Q: The target is the flavin prenyltransferase UbiX from Archaeoglobus fulgidus: MRFVVALTGASGQILGIRLIEKLTELGAEVYAVASRAAKITLKAETDYDEGYVREIATKYYDEDEIAAPFASGSFRHDGMAVVPCSIKTASSIAYGIADNLIARAADVTLKEKRRLVLAIREAPLHSGHLKTLARLAEMGAVIFPPVLSFYTRPKSVDDLIEHTVSRIAEQLGVEVDYRRWG

The starting design is a 91-residue minibinder: GYKELKNLSPSQQQQMAKLLLQWAKDKKAAGDDDDDNVLNIAEFDEEDATAFFFSMFLSDDDDEDANALADRIYDKFEKDYGKLISEIMNQ

Computed backbone of the complex, before any changes:
């Protein structure tokens, strides 16, 4: 399996890191890209930096590398996740207003009818945000705000992160083991 | 830039969203079509234009790359329609 994972400028960079780690641990190829804003937020929120993303991904691209293979529909992959996804990045994808690699790759993913998962990290949301997310859902994107699941009886923040990441990986079509409701 | 738009009244913000849509339609009608983003905005109905405007220009966001895109679009809009923008802002 082959996936694109993008990190954008929103809180929750650890979710993107753990998703890359989980997908590669499961044997997938992961093509990663972090926006400039994501690199700043990553260093503010975690002990990781861009170098670690480069280390754990199969290949890593800067957001300005518009010639990256996944910017073209001829490059086959099994899905893309934007984790975390800023609300402005979501808007850029929803309305086709884009000039960077992440938004271009998301557009290609939707056009090729591949899985696109957007881990929207924004609260509260106003009406413009809600209409934007509805539009993305109509376009075929999976809108996955990283909400907390307490039925798993988490003992730590890491338990919440692992569960959320597993559910995102499942939305990409990956078989994962995690505690389910029921 | 566009960052002051969040301080406008809701009525002024709605007027600004409608003006942005009209600007994009005017650019398309004039055959000024070298910017795919402007041409895409021209195809919005009023509801989509309002949602787009609110999402792109009225949100505070740490995503500097997305902010730069918003800046580039707003700068073109302001270059062409600066007088009309000022009229709305000074109500």
């Amino acid at each position: 399996m082959r996936f694109v994972v993008a990190l954008t400028g929103a809180s929750g960079q650890i979710l993107g890191i753990r998703l890359i780690e989980k997908l590669t641990e499961l044997g997938a190829e992961v093509y990663a890209v972090a926006s400039r804003a994501a690199k700043i937020t990553l260093k503010a929120e975690t002990d990781y930096d861009e170098g670690y993303v480069r280390e754990i991904a199969t290949k890593y691209y800067d957001e300005d590398e518009i010639a990256a293979p996944f910017a073209s529909g001829s490059f086959r992959h099994d899905g893309m996740a934007v984790v975390p996804c800023s609300i402005k990045t979501a808007s850029s994808i929803a309305y086709g207003i884009a000039d960077n690699l992440i938004a271009r790759a998301a557009d290609v993913t939707l056009k090729e009818k591949r899985r696109l998962v957007l881990a929207i990290r924004e609260a509260p949301l106003h009406s413009g945000h809600l209409k934007t997310l509805a539009r993305l859902a109509e376009m075929g994107a999976v809108i996955f705000p990283p909400v907390l699941s307490f039925y798993t009886r988490p003992k730590s923040v890491d338990d919440l992160i692992e569960h959320t990441v597993s559910r995102i990986a499942e939305q990409l079509g990956v078989e994962v083991d995690y505690r389910r409701w029921g | 830039g566009y960052k002051e738009l969040k301080n406008l009244s809701p009525s002024q913000q709605q007027q600004m969203a409608k003006l942005l849509l009209q600007w994009a339609k005017d650019k398309k009608a004039a055959g000024d079509d070298d910017d795919d983003n402007v041409l895409n905005i021209a195809e919005f109905d009023e509801e989509d234009a309002t949602a787009f405007f609110f999402s792109m220009f009225l949100s505070d966001d740490d995503d500097e790359d997305a902010n730069a895109l918003a800046d580039r679009i707003y700068d073109k809009f302001e270059k062409d329609y600066g007088k009309l923008i000022s009229e709305i802002m000074n109500q």

What does the site look like?

A: It spans the target's helices around Lys88, Tyr95, His129 and Arg135, a helical patch at Arg36, and loops bearing Gly9, Ile97 and His126. The starting binder has no reliable placement there. Every structure and outcome here reflects a prediction model's view of the interface, not a lab result.

Q: The Ser55→Asn + Asn67→Ser + Ala68→Glu variant and the start are predicted to bind about equally. True or false?

A: False; the variant is predicted to bind worse. Neither docks convincingly, so contacts cannot explain these edits in binder helices 4 and 5. The start remains the working design.

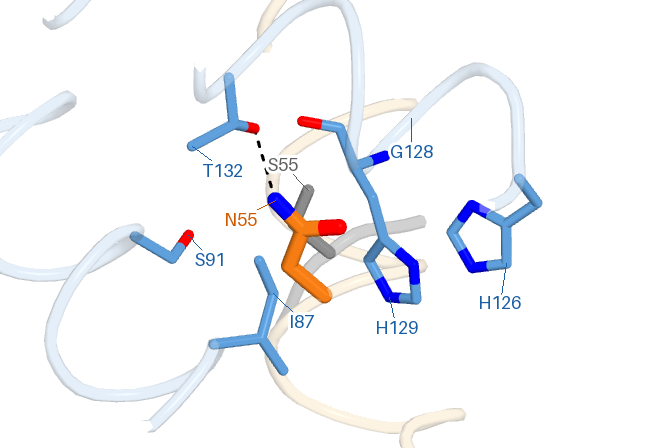
Ser55→Asn, with the old side chain gray, the new one orange, and target residues, including Ser91 and Thr132, blue. Dashes in these pictures mark polar contacts in a single prediction; only those that persist from model to model count as bonds in the text.

Q: True or false: with Pro10→Glu, predicted binding falls.

A: False; it rises slightly, and this becomes the working design. The binder now has a defined pose, though Glu10, in helix 2, makes no lasting target contact, so any benefit seems indirect.

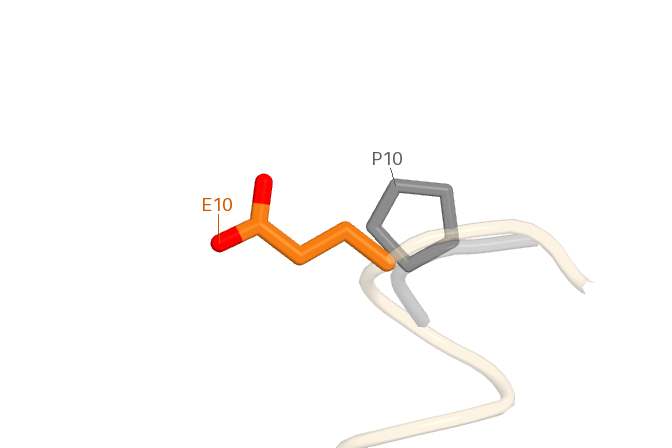
Pro10→Glu, with no target residue near enough to draw.

Q: Does Glu10→Pro + Ala66→Leu + Asp75→Asn give the target a stronger partner?

A: No, a weaker one in the prediction, so it is dropped. In helix 5, Ala66 rests against target Lys88, while Asp75 has no regular partner. The edits leave the pose uncertain, and none can be blamed alone.

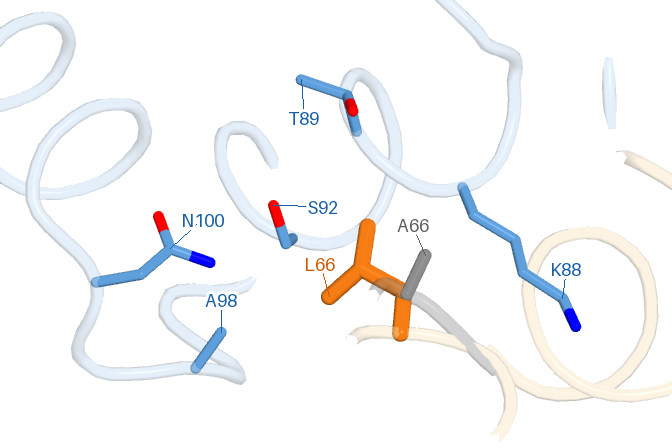
Ala66→Leu beside target Lys88, Thr89 and Ser92.

Q: Suppose Asp63→Tyr + Asn67→Trp + Leu69→His were present. Would the binder be poorer?

A: No, it is predicted to be about as good, and the working design stays. Beforehand, loop residue Asp63 hydrogen-bonds to target Gly9, Ser86 and Thr89, Asn67 bonds to target Lys88, and Leu69 leans on target Ile97. The variant cannot be placed reliably, so contacts leave the tie unexplained.

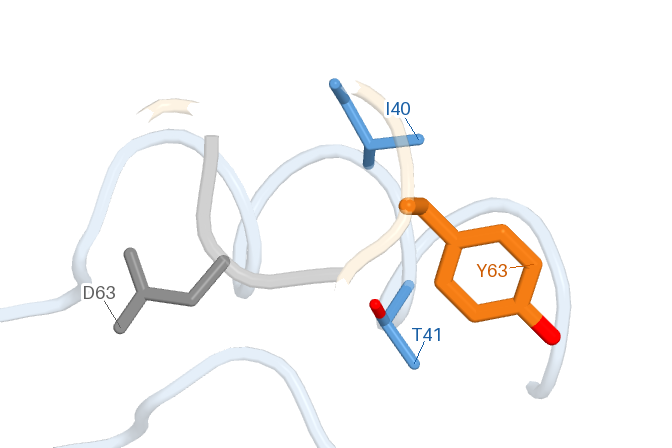
Asp63→Tyr near target Ile40 and Thr41, with the old binder laid onto the new pose.

Q: Phe54→Tyr leaves predicted binding level. True or false?

A: False; it comes out slightly worse and is set aside. Phe54, in helix 4, hydrogen-bonds through its backbone to target His126. With a hydroxyl added to the ring, the pose becomes uncertain.

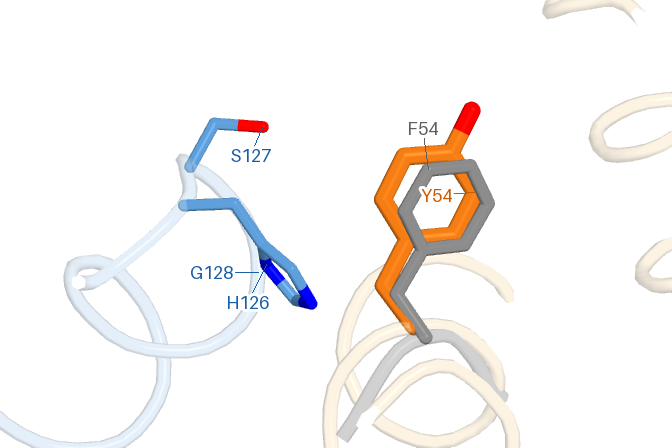
Phe54→Tyr beside target His126, Ser127 and Gly128.

Q: True or false: Asn40→Arg + Thr50→Ile + Ala66→Tyr weakens binding.

A: False; predicted binding improves, and all three carry forward. Where Ala66 meets only target Lys88, Tyr66 also covers target Thr89 and Ser92 and hydrogen-bonds to target Asn100. In helix 3, Arg40 trades a bond to the target's Gly96 backbone for packing against neighboring Ile97. Ile50 makes no persistent contact. Fuller packing may outweigh the polar links lost elsewhere, including binder Arg72's salt bridge to target Asp99, but no edit is isolated.

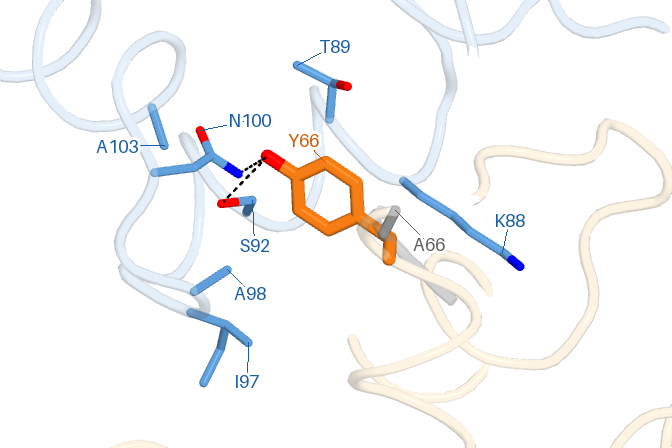
Ala66→Tyr among target Lys88, Thr89, Ser92 and Asn100.

Q: Does Glu10→Pro alone now make a stronger partner?

A: No, an equivalent one by prediction, so Glu10 stays. Glutamate only grazes target Ser127, and proline has no stable contact. Whatever glutamate offered earlier seems dispensable in this setting.

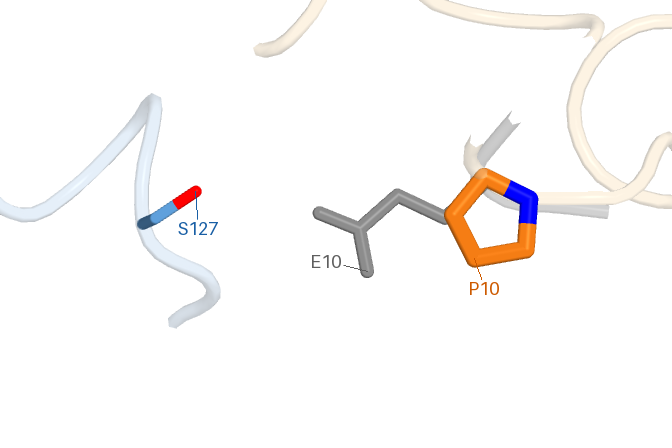
Glu10→Pro near target Ser127.

Q: Suppose the binder carried Ser55→Leu + Glu64→Asp. Would it be poorer?

A: Yes, far poorer in the prediction, and both edits are dropped. Ser55 hydrogen-bonds to target Thr132, while Glu64 merely brushes target Ala37 and Ile40. The variant has no dependable pose. Leucine is bulkier and lacks serine's hydroxyl, a plausible cause, though Asp64 may contribute.

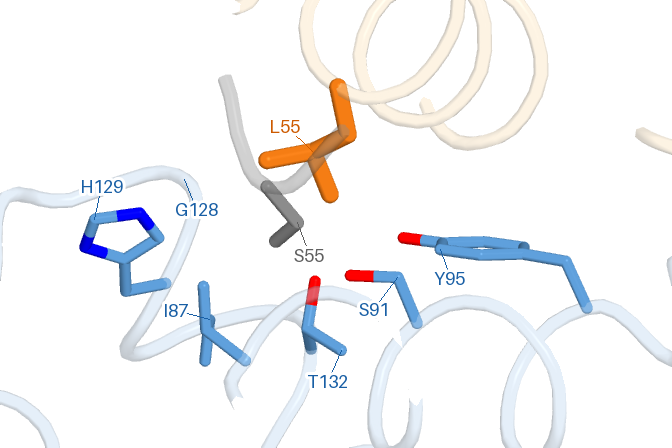
Ser55→Leu among target Ser91, His129 and Thr132.

Q: The Tyr2→Trp variant and the working design bind about equally. True or false?

A: True, as modelled, so Tyr2 stays. Either ring, on helix 1, just skims target Lys88. Elsewhere, binder Arg40 gains a bond to the target's Gly96 backbone and binder Asp63 loses its bond to target Ser86.

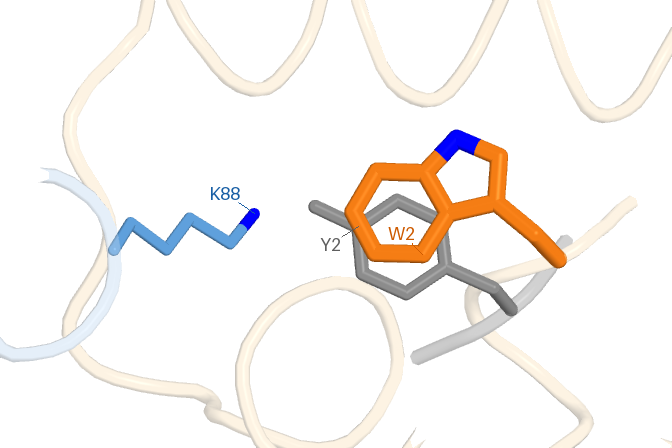
Tyr2→Trp near target Lys88.

Q: True or false: with Phe54→Gln, the binder no longer binds as well.

A: False; it is predicted to bind better, and Gln54 is kept. It preserves the backbone bond to target His126 and the packing against target His126 and Gly128, and adds a hydrogen bond to that glycine's backbone. Binder Ser55 also regains a bond to target Ser91. An amide probably suits this spot because it can pair with exposed backbone, which a phenyl ring cannot.

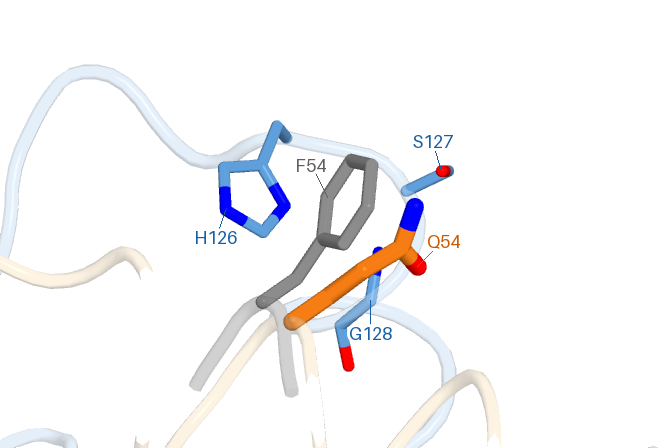
Phe54→Gln beside target His126, Ser127 and Gly128.

Q: Does Ser9→Asn give the target a stronger partner?

A: No, probably a weaker one by prediction, so Ser9 stays. Neither residue at this loop position holds on to the target. Elsewhere, binder Ser55 loses its bond to target Thr132 and binder Asp36 nears the like-charged target Asp99, but the link to the edit is unclear.

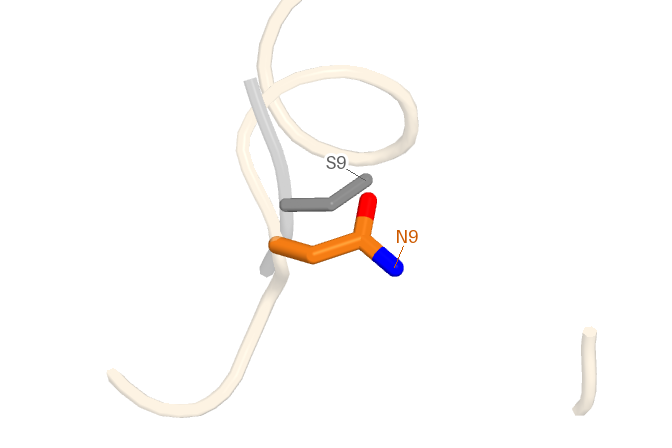
Ser9→Asn, with no target residue within drawing range.

Q: Suppose Gln54→Tyr + Ser55→Asn were present. Would binding suffer?

A: Yes, predicted binding is far worse, and neither is kept. Tyr54 loses glutamine's hydrogen bonds and hardly reaches target His126. Asn55 still bonds to target Thr132 but only presses against target Ser91. Contacts from binder Met56, Asp63 and Tyr66 also slip, suggesting that the larger pair unsettles the wider interface.

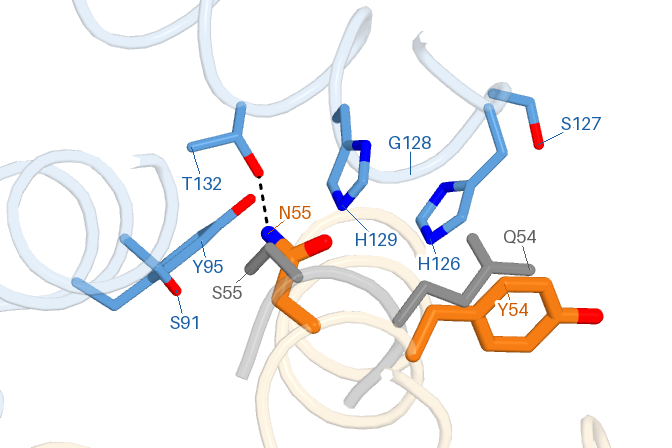
Gln54→Tyr + Ser55→Asn near target Ser91, His126, Gly128 and Thr132.

Q: Glu4→Ser + Tyr66→Met leaves binding about the same. True or false?

A: False; predicted binding improves, and both join the working design. Position 4, in helix 1, has no consistent contact either way. Met66 keeps the packing against target Lys88 and Thr89 but gives up tyrosine's bonds to target Ser92 and Asn100, while binder Asp65 settles against target Arg36. A flexible side chain may fit better, though removing Glu4's charge could also matter.

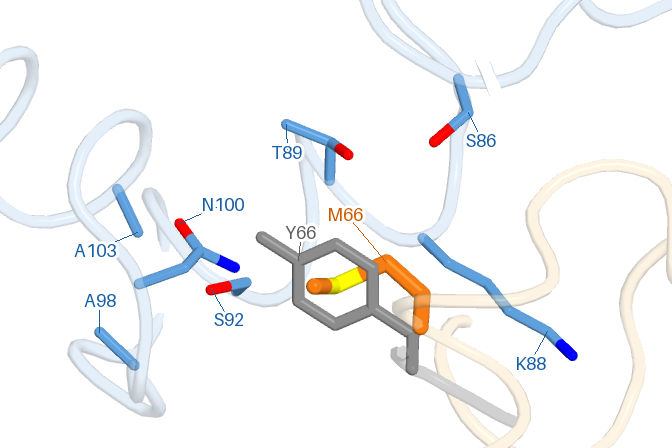
Tyr66→Met among target Lys88, Thr89, Ser92 and Asn100.

Q: True or false: Arg40→Asn + Ile41→Leu + Glu64→Asp weakens binding.

A: True, by a large predicted margin, so the variant is discarded. Arg40 bonds to the target's Tyr95 backbone and lies against Ile97 nearby; Asn40 bonds to the target's Gly96 backbone instead. Binder positions 41 and 64 remain marginal contacts. Binder Leu69 also leaves target Ile97, and Gln54 loses its bond to target Gly128. Uncovering that hydrophobic isoleucine may be part of the cost.

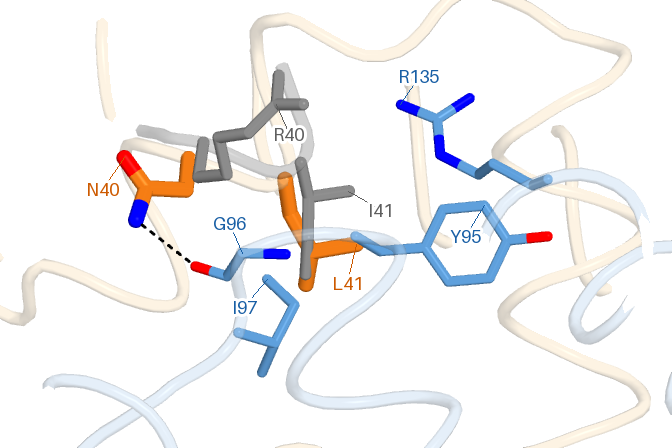
Arg40→Asn + Ile41→Leu near target Tyr95, Gly96 and Ile97.

Q: Does Asp65→Met + Leu69→Arg make a stronger partner?

A: No, a far weaker one as computed, with no trustworthy pose, so both are dropped. Asp65 hydrogen-bonds to target Ser35 and the backbone of target Arg36 and Ala37, as aspartates often do at a helix's start. Methionine cannot replace those bonds, and arginine puts charge where Leu69 meets target Ile97. Either could explain the loss.

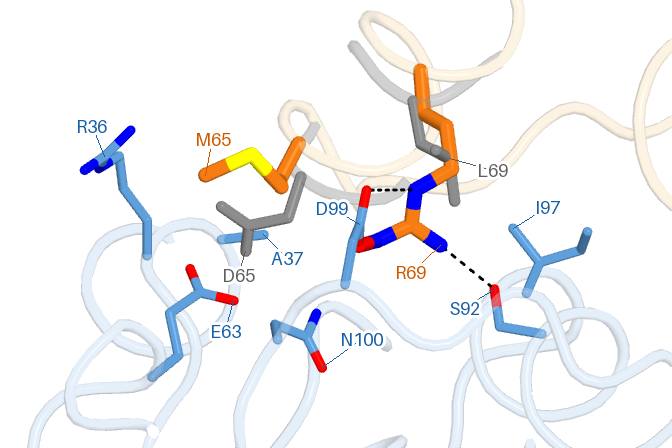
Asp65→Met + Leu69→Arg near target Arg36, Ala37 and Ile97.

Q: Suppose Glu47→Asp + Ser55→Asn + Asn67→Ser were present. Would the binder be poorer?

A: Yes, far poorer by prediction, and the working design stands. Position 47 has no firm contact either way, and Ser67 keeps the bond to target Lys88. Asn55 loses the bond to target Ser91 but gains bonds to the backbone of target Gly128 and His129, while binder Asn37 and Arg40 lose their bonds to target backbone. New local bonds may come at the expense of the overall fit.

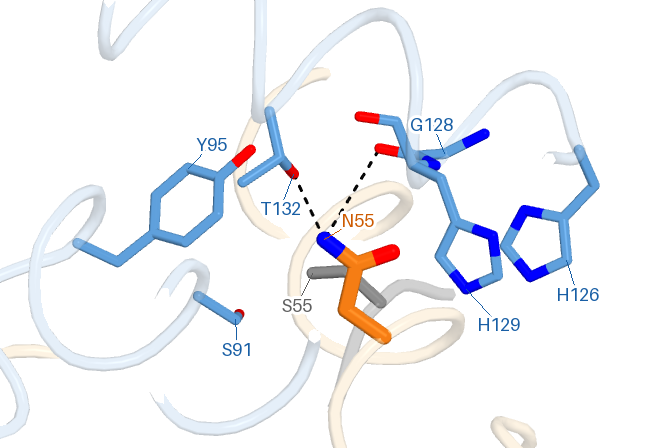
Ser55→Asn among target Ser91, Gly128, His129 and Thr132.

Q: The Asn67→Asp variant and the working design bind about equally. True or false?

A: True in the prediction, so Asn67 stays. Its hydrogen bond to target Lys88 becomes a salt bridge. The charge may add little because binder Asp61 already pairs with that lysine.

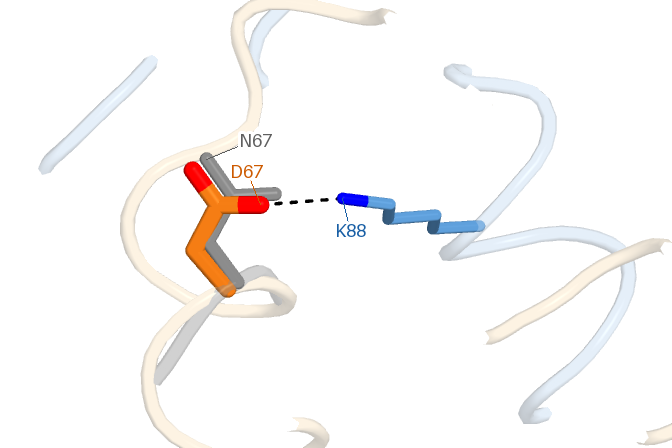
Asn67→Asp beside target Lys88.

Q: True or false: with Asp48→Gly, the binder binds less well.

A: True, as predicted, and Asp48 stays. From helix 4 it lies against target Tyr95 and forms a salt bridge with target Arg135. Glycine loses the bridge, scarcely meets the ring, and may also loosen the helix.

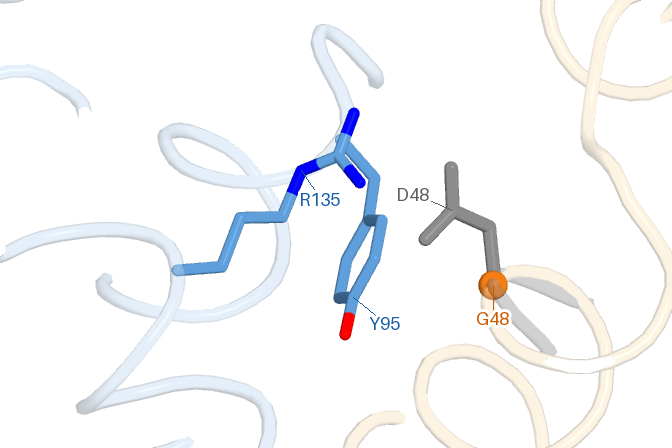
Asp48→Gly beside target Tyr95 and Arg135.

Q: Which design is best overall?

A: The one carrying Glu4→Ser + Pro10→Glu + Asn40→Arg + Thr50→Ile + Phe54→Gln + Ala66→Met. It has a confidently modelled interface and is predicted to bind far better than the start: GYKSLKNLSESQQQQMAKLLLQWAKDKKAAGDDDDDNVLRIAEFDEEDAIAFFQSMFLSDDDDEDMNALADRIYDKFEKDYGKLISEIMNQ

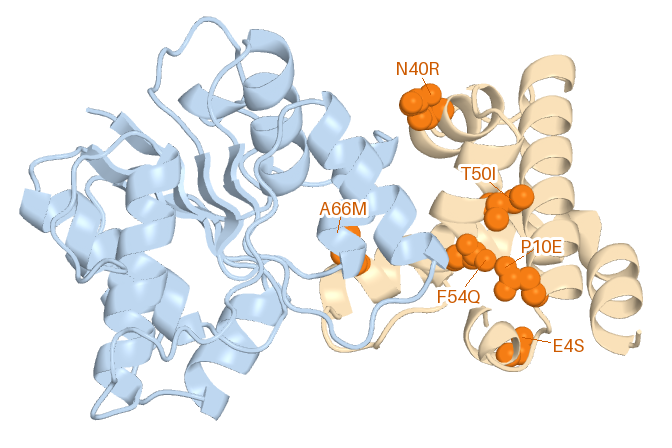
The final complex, with the target pale blue, the binder pale orange, and side chains that differ from the start as orange spheres.

Q: What does this target want from a binder?

A: The predictions favor close-fitting polar groups: an amide at binder position 54 for the target's Gly128 backbone, a small hydroxyl at 55 for target Ser91 and Thr132, and aspartates at 48 for target Arg135 and at 65 for target Ser35 through Ala37. They also favor covering target Ile97, here with binder Arg40, Phe44, Phe52 and Leu69, and surrounding target Lys88 with binder Met56 and Met66 for packing and Asp61 and Asn67 for polar pairing. Single edits support Gln54 and Asp48; the rest is inferred mainly from grouped edits and modelled contacts.

The predictions argue against tyrosine at 54 and glycine at 48 and, less directly, against enlarging Ser55, shortening Arg40, or replacing Asp65 and Leu69 together.